# A nanobody against a bacterial EthD domain-containing protein

The surface this nanobody covers on its target, a bacterial EthD domain-containing protein, is made of a helical stretch, the loop that follows it, and a tryptophan-bearing loop from earlier in the chain. All structures and outcomes here are computed, with each effect judged by comparing predicted interfaces, and none is measured.

Target sequence: MIRVTILYPNEQGAWFDLGYYLDSHIPLALDRLGSAVKGVWVDHGIGAGSQGPRPPFFAMCHFLADSSEAYEKALDPHREELAQDIGNYTNVKPLIQFSEVRLSR

Starting nanobody: QVQLVESGGGLAKPGGSLRLSCVATGTISSNNIKGWYRQAPGKDRELVAEITSSRSTHYADSVKGRFTISRDDAKNAVYLQMSDLKSEDTAVYYCNIKTYGRYGYDLVDDDYWGQGTRVTVSS

The predicted pose of the binder on its target:
């Protein structure tokens, strides 16, 4: 299984509306992606541990999917709609990483 | 082919007011963030204010309560009403429009910038 991570960098001048993200954007994304998403985690940055109080990212979203191909196929018809909603909750350009899950407890 | 044309900069006294205007030409997606950034001599460019298509607003702490951003989508325009001007507001002000294109979950989206308009607040 793979994990798709969407990361929102904590850049100078950046803002992030967590309320809209949780109440509007994530529900929209889950509705459009449907059964391709086997799990979802949304994390709000709270710090960098011993590196300091400023988190490198405001927020992260993790989707679990069977494969990157399955995820991308489900996403393709909805890319424009989901992308255009980003401007409603942040001025940040998100980073995206696909990862293989190698350990889960 | 998107061009941003700024106006309204100039000289002001401390405590005075200015209104910046920016009009966009060309085709942009209707869902965008419009805003103003500024750069003082020897400093990095910083966010002043942004407004979303749903009219949600975001301000730098240094300008909250003094500056008001607004937009007019019929005119493809964004405005910055600056009140209670201070010498530290002296900068070149840039209009900015952010769009999130077809691949908005990717790093590459369009940012559009104006040429800048100078605001000078004389002490």
């Amino acid at each position: 299984m793979i994990r798709v991570t969407i990361l929102y960098p904590n850049e100078q001048g950046a803002w992030f509306d967590l309320g809209y993200y949780l109440d509007s954007h994530i529900p929209l994304a889950l509705d459009r992606l449907g059964s391709a998403v086997k799990g979802v985690w949304v994390d709000h940055g709270i710090g960098a541990g011993s590196q300091g109080p400023r988190p490198p990212f405001f927020a992260m979203c993790h989707f679990l999917a069977d494969s990157s191909e399955a995820y991308e196929k489900a996403l393709d018809p909805h890319r424009e709609e989901l992308a255009q909603d980003i401007g409603n909750y942040t001025n940040v350009k998100p980073l995206i990483q696909f990862s293989e899950v190698r350990l889960s407890r | 082919q998107v061009q941003l044309v700024e106006s309204g900069g100039g000289l002001a006294k401390p405590g005075g007011s200015l209104r910046l205007s920016c009009v966009a030409t060309g085709t942009i997606s209707s869902n965008n963030i419009k805003g103003w950034y500024r750069q003082a001599p020897g400093k990095d460019r910083e966010l002043v204010a942004e407004i979303t298509s749903s009219r949600s607003t975001h301000y730098a702490d240094s300008v909250k309560g003094r500056f008001t951003i607004s937009r007019d989508d019929a005119k493809n325009a964004v405005y910055l009403q600056m009140s209670d001007l201070k010498s530290e507001d002296t900068a070149v002000y840039y209009c900015n429009i952010k769009t999130y294109g077809r691949y908005g979950y990717d790093l590459v989206d369009d940012d559009y910038w104006g040429q800048g308009t100078r605001v000078t607040v004389s002490s």

Numbering is sequential along each chain, not by an antibody scheme. At the start, the binder's CDR1 and CDR2 meet target Trp15, Gln84, Gly87 and Asn91, while its CDR3 reaches from target Arg79 to Lys93. Each round alters the running best, and every change is to the binder.

## The helix end and the tryptophan loop

Round 1 makes p.Tyr100Asp and p.Arg102Tyr in CDR3, giving a far poorer predicted binder that cannot be placed reliably. Binder Tyr100 originally lies against target Ile86 and Gly87 and hydrogen-bonds to the backbone of Thr90, Asn91 and Val92, while binder Arg102 only grazes target Arg79 and Ala83. A short, charged aspartate probably cannot replace the ring, though the changes are not separated.

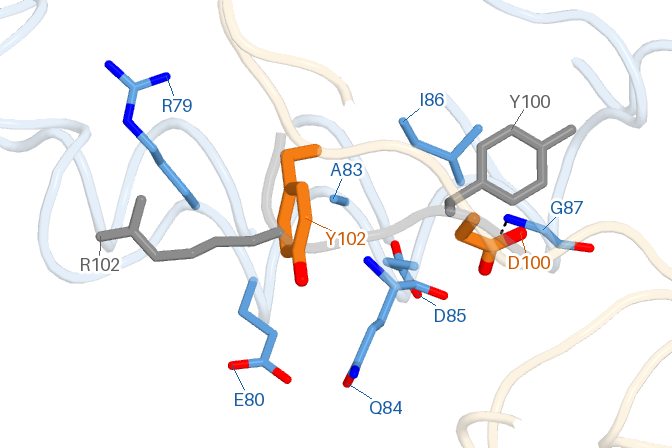
Changes p.Tyr100Asp and p.Arg102Tyr near target Arg79, Ile86 and Gly87, with old side chains gray, new ones orange and target residues blue. Dashes in these pictures mark polar contacts in a single prediction; the description keeps to bonds found in a majority of the models.

Round 2 pairs p.Ile33Asn in CDR1 with p.Asp106Leu in CDR3, and the result is expected to be a weaker binder. Binder Ile33 touches target Trp15, Gly87 and Asn91; asparagine keeps only Gly87, hydrogen-bonding to its backbone. Binder Glu50 and Tyr100 also lose their bonds to target Asn91. Binder Leu106 finds a new contact with target Ile96, but this apparently does not offset the disruption.

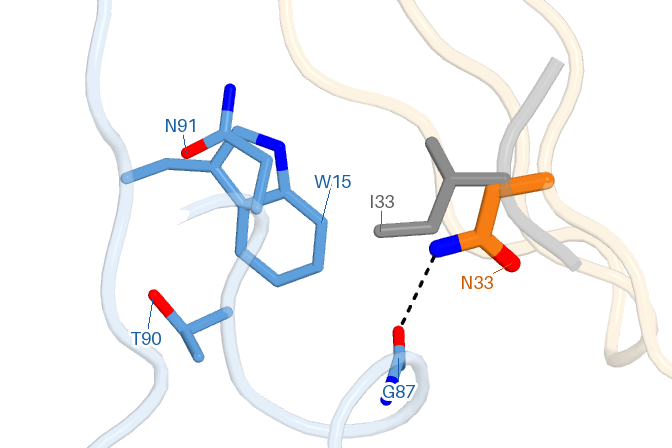
Change p.Ile33Asn beside target Trp15, Gly87 and Asn91.

With p.Ser54Asp in CDR2 and p.Leu107Lys in CDR3, round 3 is a much poorer predicted binder, with no dependable binding position. The original residues only brush the target, binder Ser54 at Asn88 and binder Leu107 at Lys93 and Pro94. Such light contacts explain little, although a lysine beside target Lys93 may be repelled.

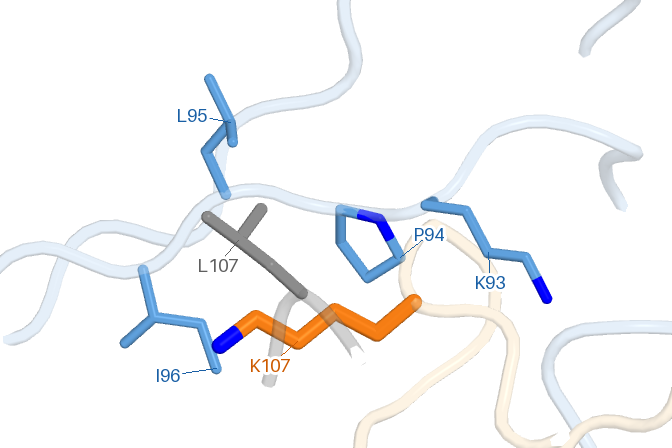
Change p.Leu107Lys near target Lys93 and Pro94, with the variant laid onto the earlier pose.

Round 4 combines p.Thr52Trp in CDR2 with p.Tyr100Ile and is expected to bind far more weakly. No convincing complex emerges. Tryptophan may be too large where binder Thr52 meets target Trp15, and isoleucine offers neither the flat ring nor the hydroxyl of binder Tyr100. The starting design remains the running best.

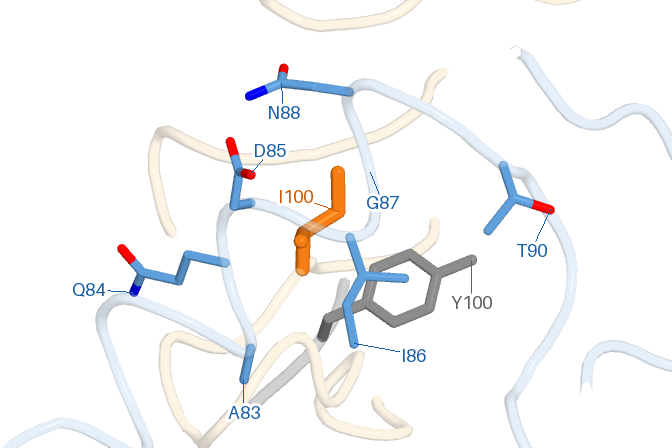
Change p.Tyr100Ile near target Ile86, Gly87 and Thr90, with the variant laid onto the earlier pose.

## The helix face and its flanks

Round 5 makes p.Tyr100Phe and p.Arg102Tyr, producing a far better predicted binder, and both are carried forward. Binder Phe100 gives up the backbone hydrogen bonds but fits against target Ile86, Gly87, Asn91, Val92 and Lys93. Binder Tyr102 settles onto target Arg79 and Ala83, and its backbone bonds to Glu80. Removing a positive charge beside target Arg79 may help. Since Tyr102 also appears in round 1, that loss points toward Asp100.

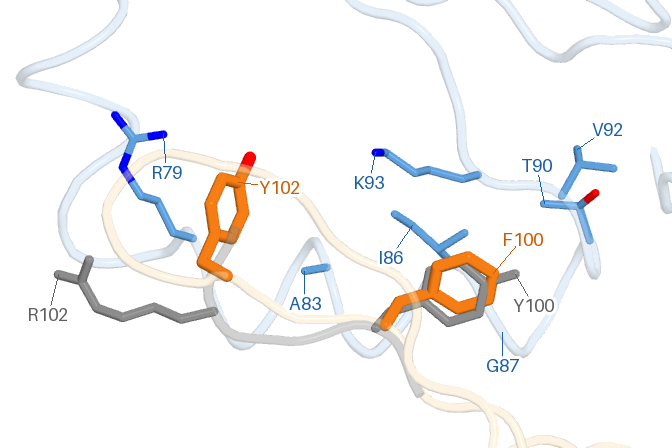
Changes p.Tyr100Phe and p.Arg102Tyr against target Arg79, Ala83, Ile86 and Val92.

In round 6, p.Thr52Ser and p.Leu107Ala give a much poorer predicted binder. Serine hydrogen-bonds to target Asn88 but loses threonine's contact with Trp15. Binder Leu107, by now resting on target Ala83, Ile86 and Pro94 with a backbone bond to Lys93, has no lasting contact once cut to alanine. The binder shifts, plausibly because both changes remove nonpolar support.

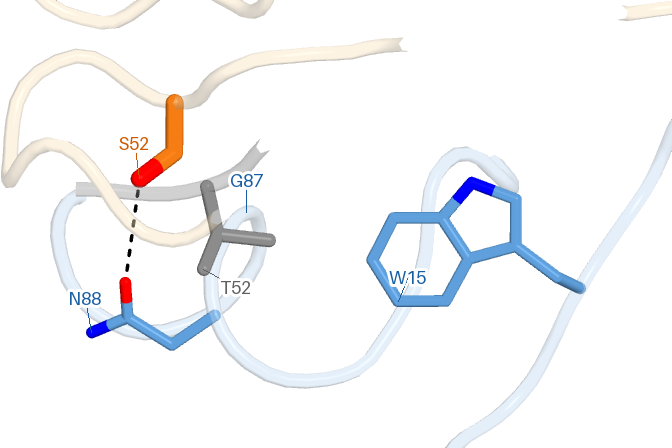
Change p.Thr52Ser among target Trp15, Gly87 and Asn88.

Round 7 makes p.Tyr105Gln alone, in CDR3, and a weaker binder is expected. The tyrosine ring lies against target Arg79, whereas glutamine only skims Glu72 and Arg79, and binder Tyr102 loses its bond to target Glu80. Glutamine seems to surrender a contact without supplying another.

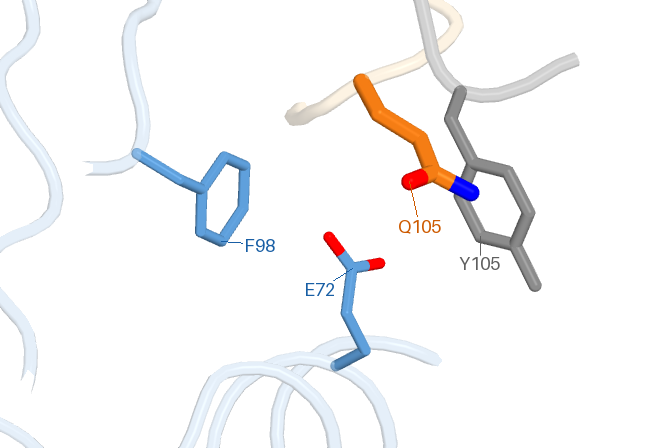
Change p.Tyr105Gln with target Glu72 and Phe98, the old binder laid onto the new pose.

Round 8, with p.Ile33Gly and p.Thr52Ile, is a far poorer predicted binder and has no reliable placement. Both original side chains touch target Trp15. Glycine probably leaves a hollow there, and the larger isoleucine may crowd position 52. The round 5 design stays the running best.

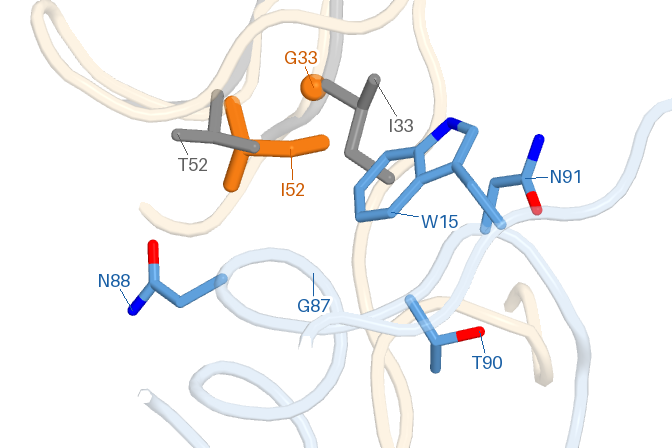
Changes p.Ile33Gly and p.Thr52Ile near target Trp15, Gly87 and Asn91, with the variant laid onto the earlier pose.

## Around the loop from Thr90 to Lys93

Round 9 introduces p.Asp109Leu in CDR3, yielding a better predicted binder that becomes the running best. Both residues lie against target Lys93, and binder Phe100 now loses touch with that lysine. The contacts do not explain the gain. The aspartate forms no salt bridge, so leucine may simply suit the lysine's hydrocarbon stem better.

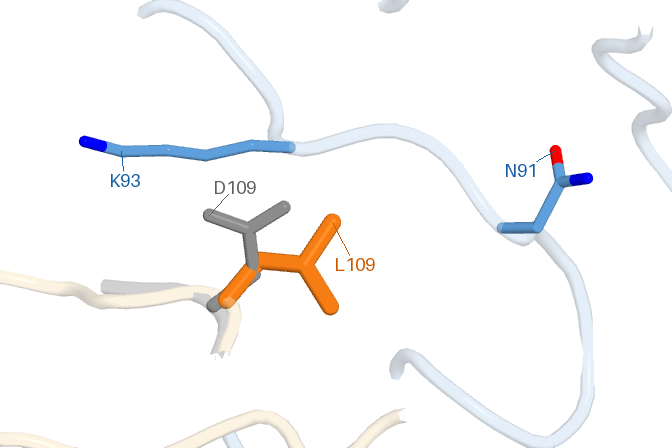
Change p.Asp109Leu beside target Asn91 and Lys93.

Round 10 makes p.Phe100Tyr, and predicted binding is about the same, so Phe100 stays. Tyrosine keeps the contacts with target Ile86, Gly87 and Val92, trading the one with Asn91 for hydrogen bonds to the backbone of Thr90 and Val92. The ring seems to matter more than the hydroxyl, which suggests that position 102 drives the gain in round 5.

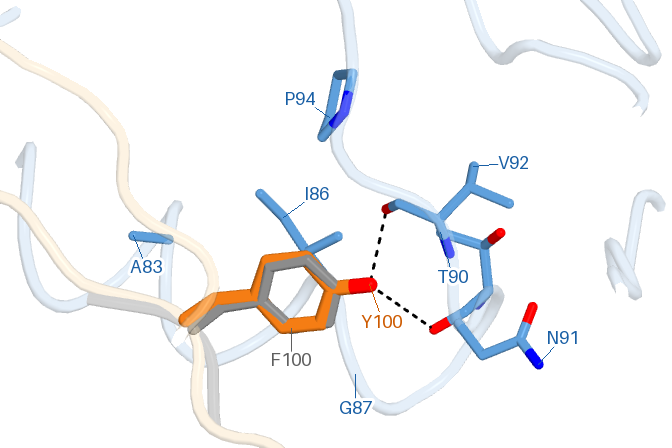
Change p.Phe100Tyr near target Ile86, Gly87, Thr90 and Val92.

The round 11 changes, p.Ile33Tyr and p.Phe100Lys, are expected to make a far weaker binder. No trustworthy complex is found. Tyrosine may overfill the space between target Trp15, Gly87 and Asn91, while lysine brings a charge toward nonpolar Ile86 and Val92. Either could be responsible.

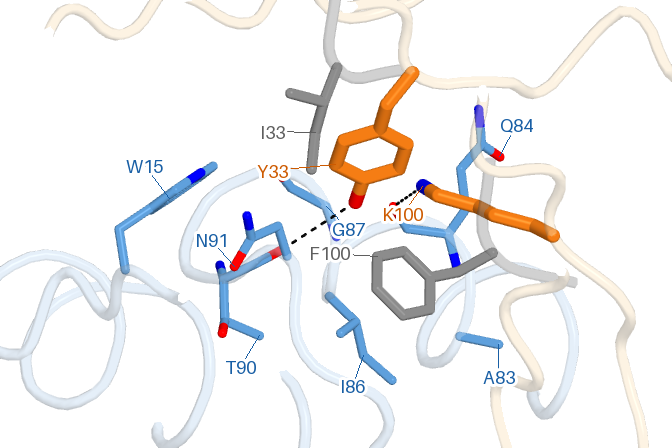
Changes p.Ile33Tyr and p.Phe100Lys near target Trp15, Ile86, Gly87 and Asn91.

Round 12 makes p.Phe100Met and p.Tyr102Gln, and the variant is a poorer predicted binder. Methionine holds target Ile86 and reaches Lys93 but loses Gly87, Asn91 and Val92. Glutamine touches target Arg79 and Glu80, without the Ala83 contact or the backbone bond. A flexible chain at 100 probably covers this surface less well than a ring, though it is not tested alone.

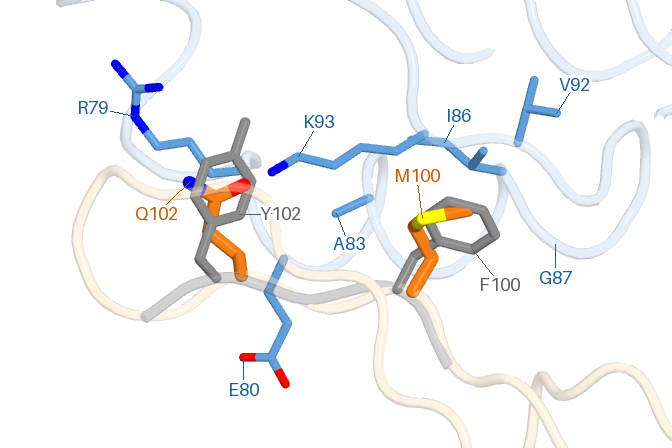
Changes p.Phe100Met and p.Tyr102Gln near target Arg79, Glu80, Ile86 and Lys93.

## The acidic patch, Asn91 and the rim

With p.Tyr105Arg, round 13 is expected to be a stronger binder and becomes the running best. Arginine keeps tyrosine's contact with target Arg79, adds Glu72, and forms salt bridges with Glu69 and Asp76. These appear to outweigh the like charge of Arg79 and the loss of binder Tyr102's bond to target Glu80. The neutral glutamine of round 7 cannot make such bridges.

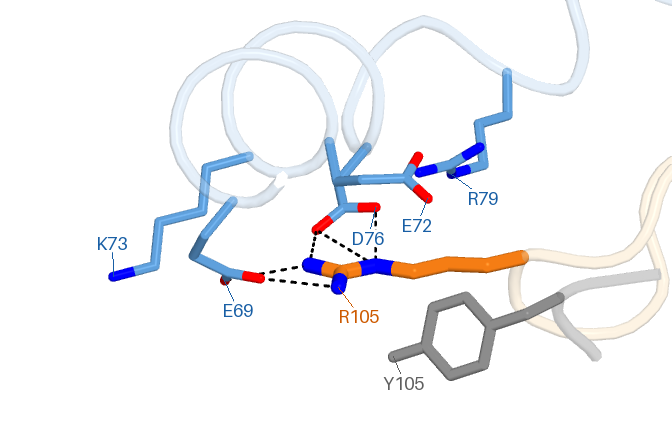
Change p.Tyr105Arg among target Glu69, Glu72, Asp76 and Arg79.

Round 14 joins p.Glu50Ser in CDR2 to p.Lys98Phe in CDR3, for a far poorer predicted binder. Binder Glu50 hydrogen-bonds to target Trp15 and Asn91, but serine keeps only Trp15. Phenylalanine touches target Asn91 as the lysine does, and binder Tyr37 gains a bond to it. The loss is larger than these contacts suggest; the original charged pair may better suit this polar spot.

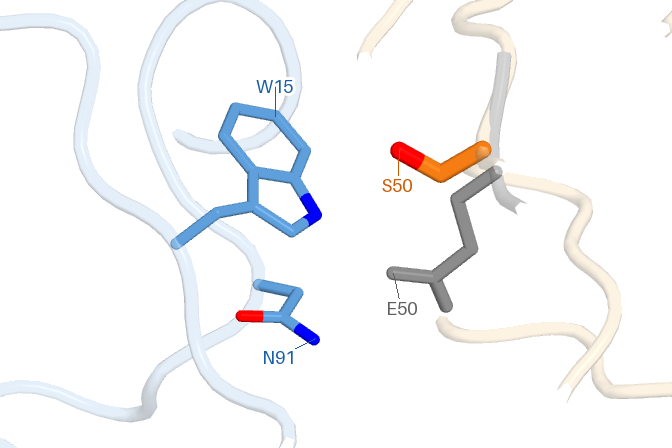
Change p.Glu50Ser beside target Trp15 and Asn91.

Round 15 makes p.Phe100Tyr and p.Tyr102Ser, leaving predicted binding essentially unchanged, and neither is kept. Binder Tyr100 again bonds to the target loop's backbone. Serine loses target Ala83 but keeps Arg79 and hydrogen-bonds to Glu80. Position 102 therefore seems not to need a ring, and shedding the original arginine may be what counts.

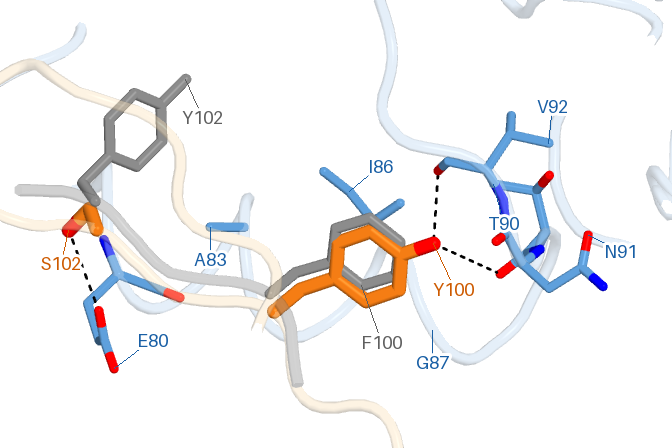
Changes p.Phe100Tyr and p.Tyr102Ser near target Glu80, Ile86, Thr90 and Val92.

Round 16 brings p.Asn31Lys in CDR1 and p.Ser54Ile in CDR2, giving a better predicted binder, and both are kept. Lysine stays against target Gln84, although the hydrogen bonds to that residue from binder Asn31 and Ser29 disappear. Where serine only brushes target Asn88, isoleucine rests on both Asn88 and Tyr20. This added nonpolar contact is a plausible cause, but neither change is isolated.

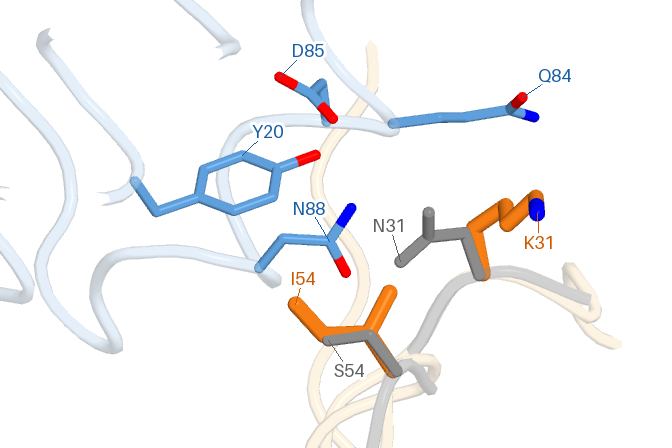
Changes p.Asn31Lys and p.Ser54Ile near target Tyr20, Gln84 and Asn88.

## The whole interface

The overall best is the round 16 design, carrying p.Asn31Lys, p.Ser54Ile, p.Tyr100Phe, p.Arg102Tyr, p.Tyr105Arg and p.Asp109Leu. It is a far better predicted binder than the start, and its interface is modelled with confidence.

Final nanobody: QVQLVESGGGLAKPGGSLRLSCVATGTISSKNIKGWYRQAPGKDRELVAEITSIRSTHYADSVKGRFTISRDDAKNAVYLQMSDLKSEDTAVYYCNIKTFGYYGRDLVLDDYWGQGTRVTVSS

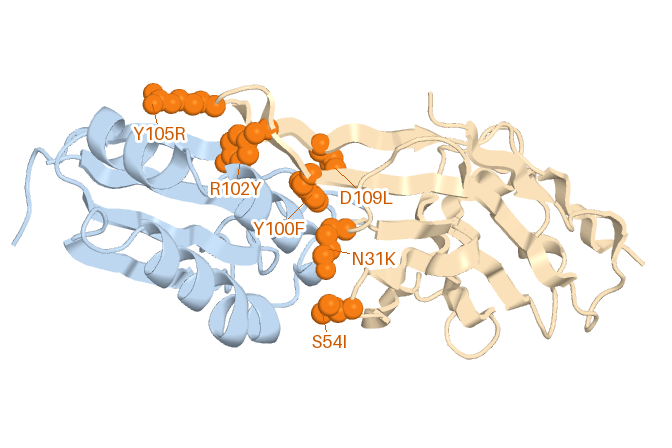
The final complex, with the target pale blue, the binder pale orange and side chains that differ from the start as orange spheres.

The predictions favor an aromatic ring, phenylalanine or tyrosine, at binder position 100, over target Ile86, Gly87 and Val92. Around target Trp15 and Asn91, they favor keeping binder Ile33, Glu50, Thr52 and Lys98. Beside target Arg79, binder position 102 accepts tyrosine or serine, while 105 does best with an arginine that reaches target Glu69 and Asp76. Leucines at binder 107 and 109 suit target Ile86, Pro94 and the stem of Lys93, and isoleucine at binder 54 appears to suit target Tyr20 and Asn88.

The predictions argue against non-aromatic residues at binder 100, resizing 33 or 52, shortening 50, shrinking or charging 107, and glutamine at 105. Apart from the last, these warnings come from paired changes, so they are less certain than the single-change results at 105 and 109.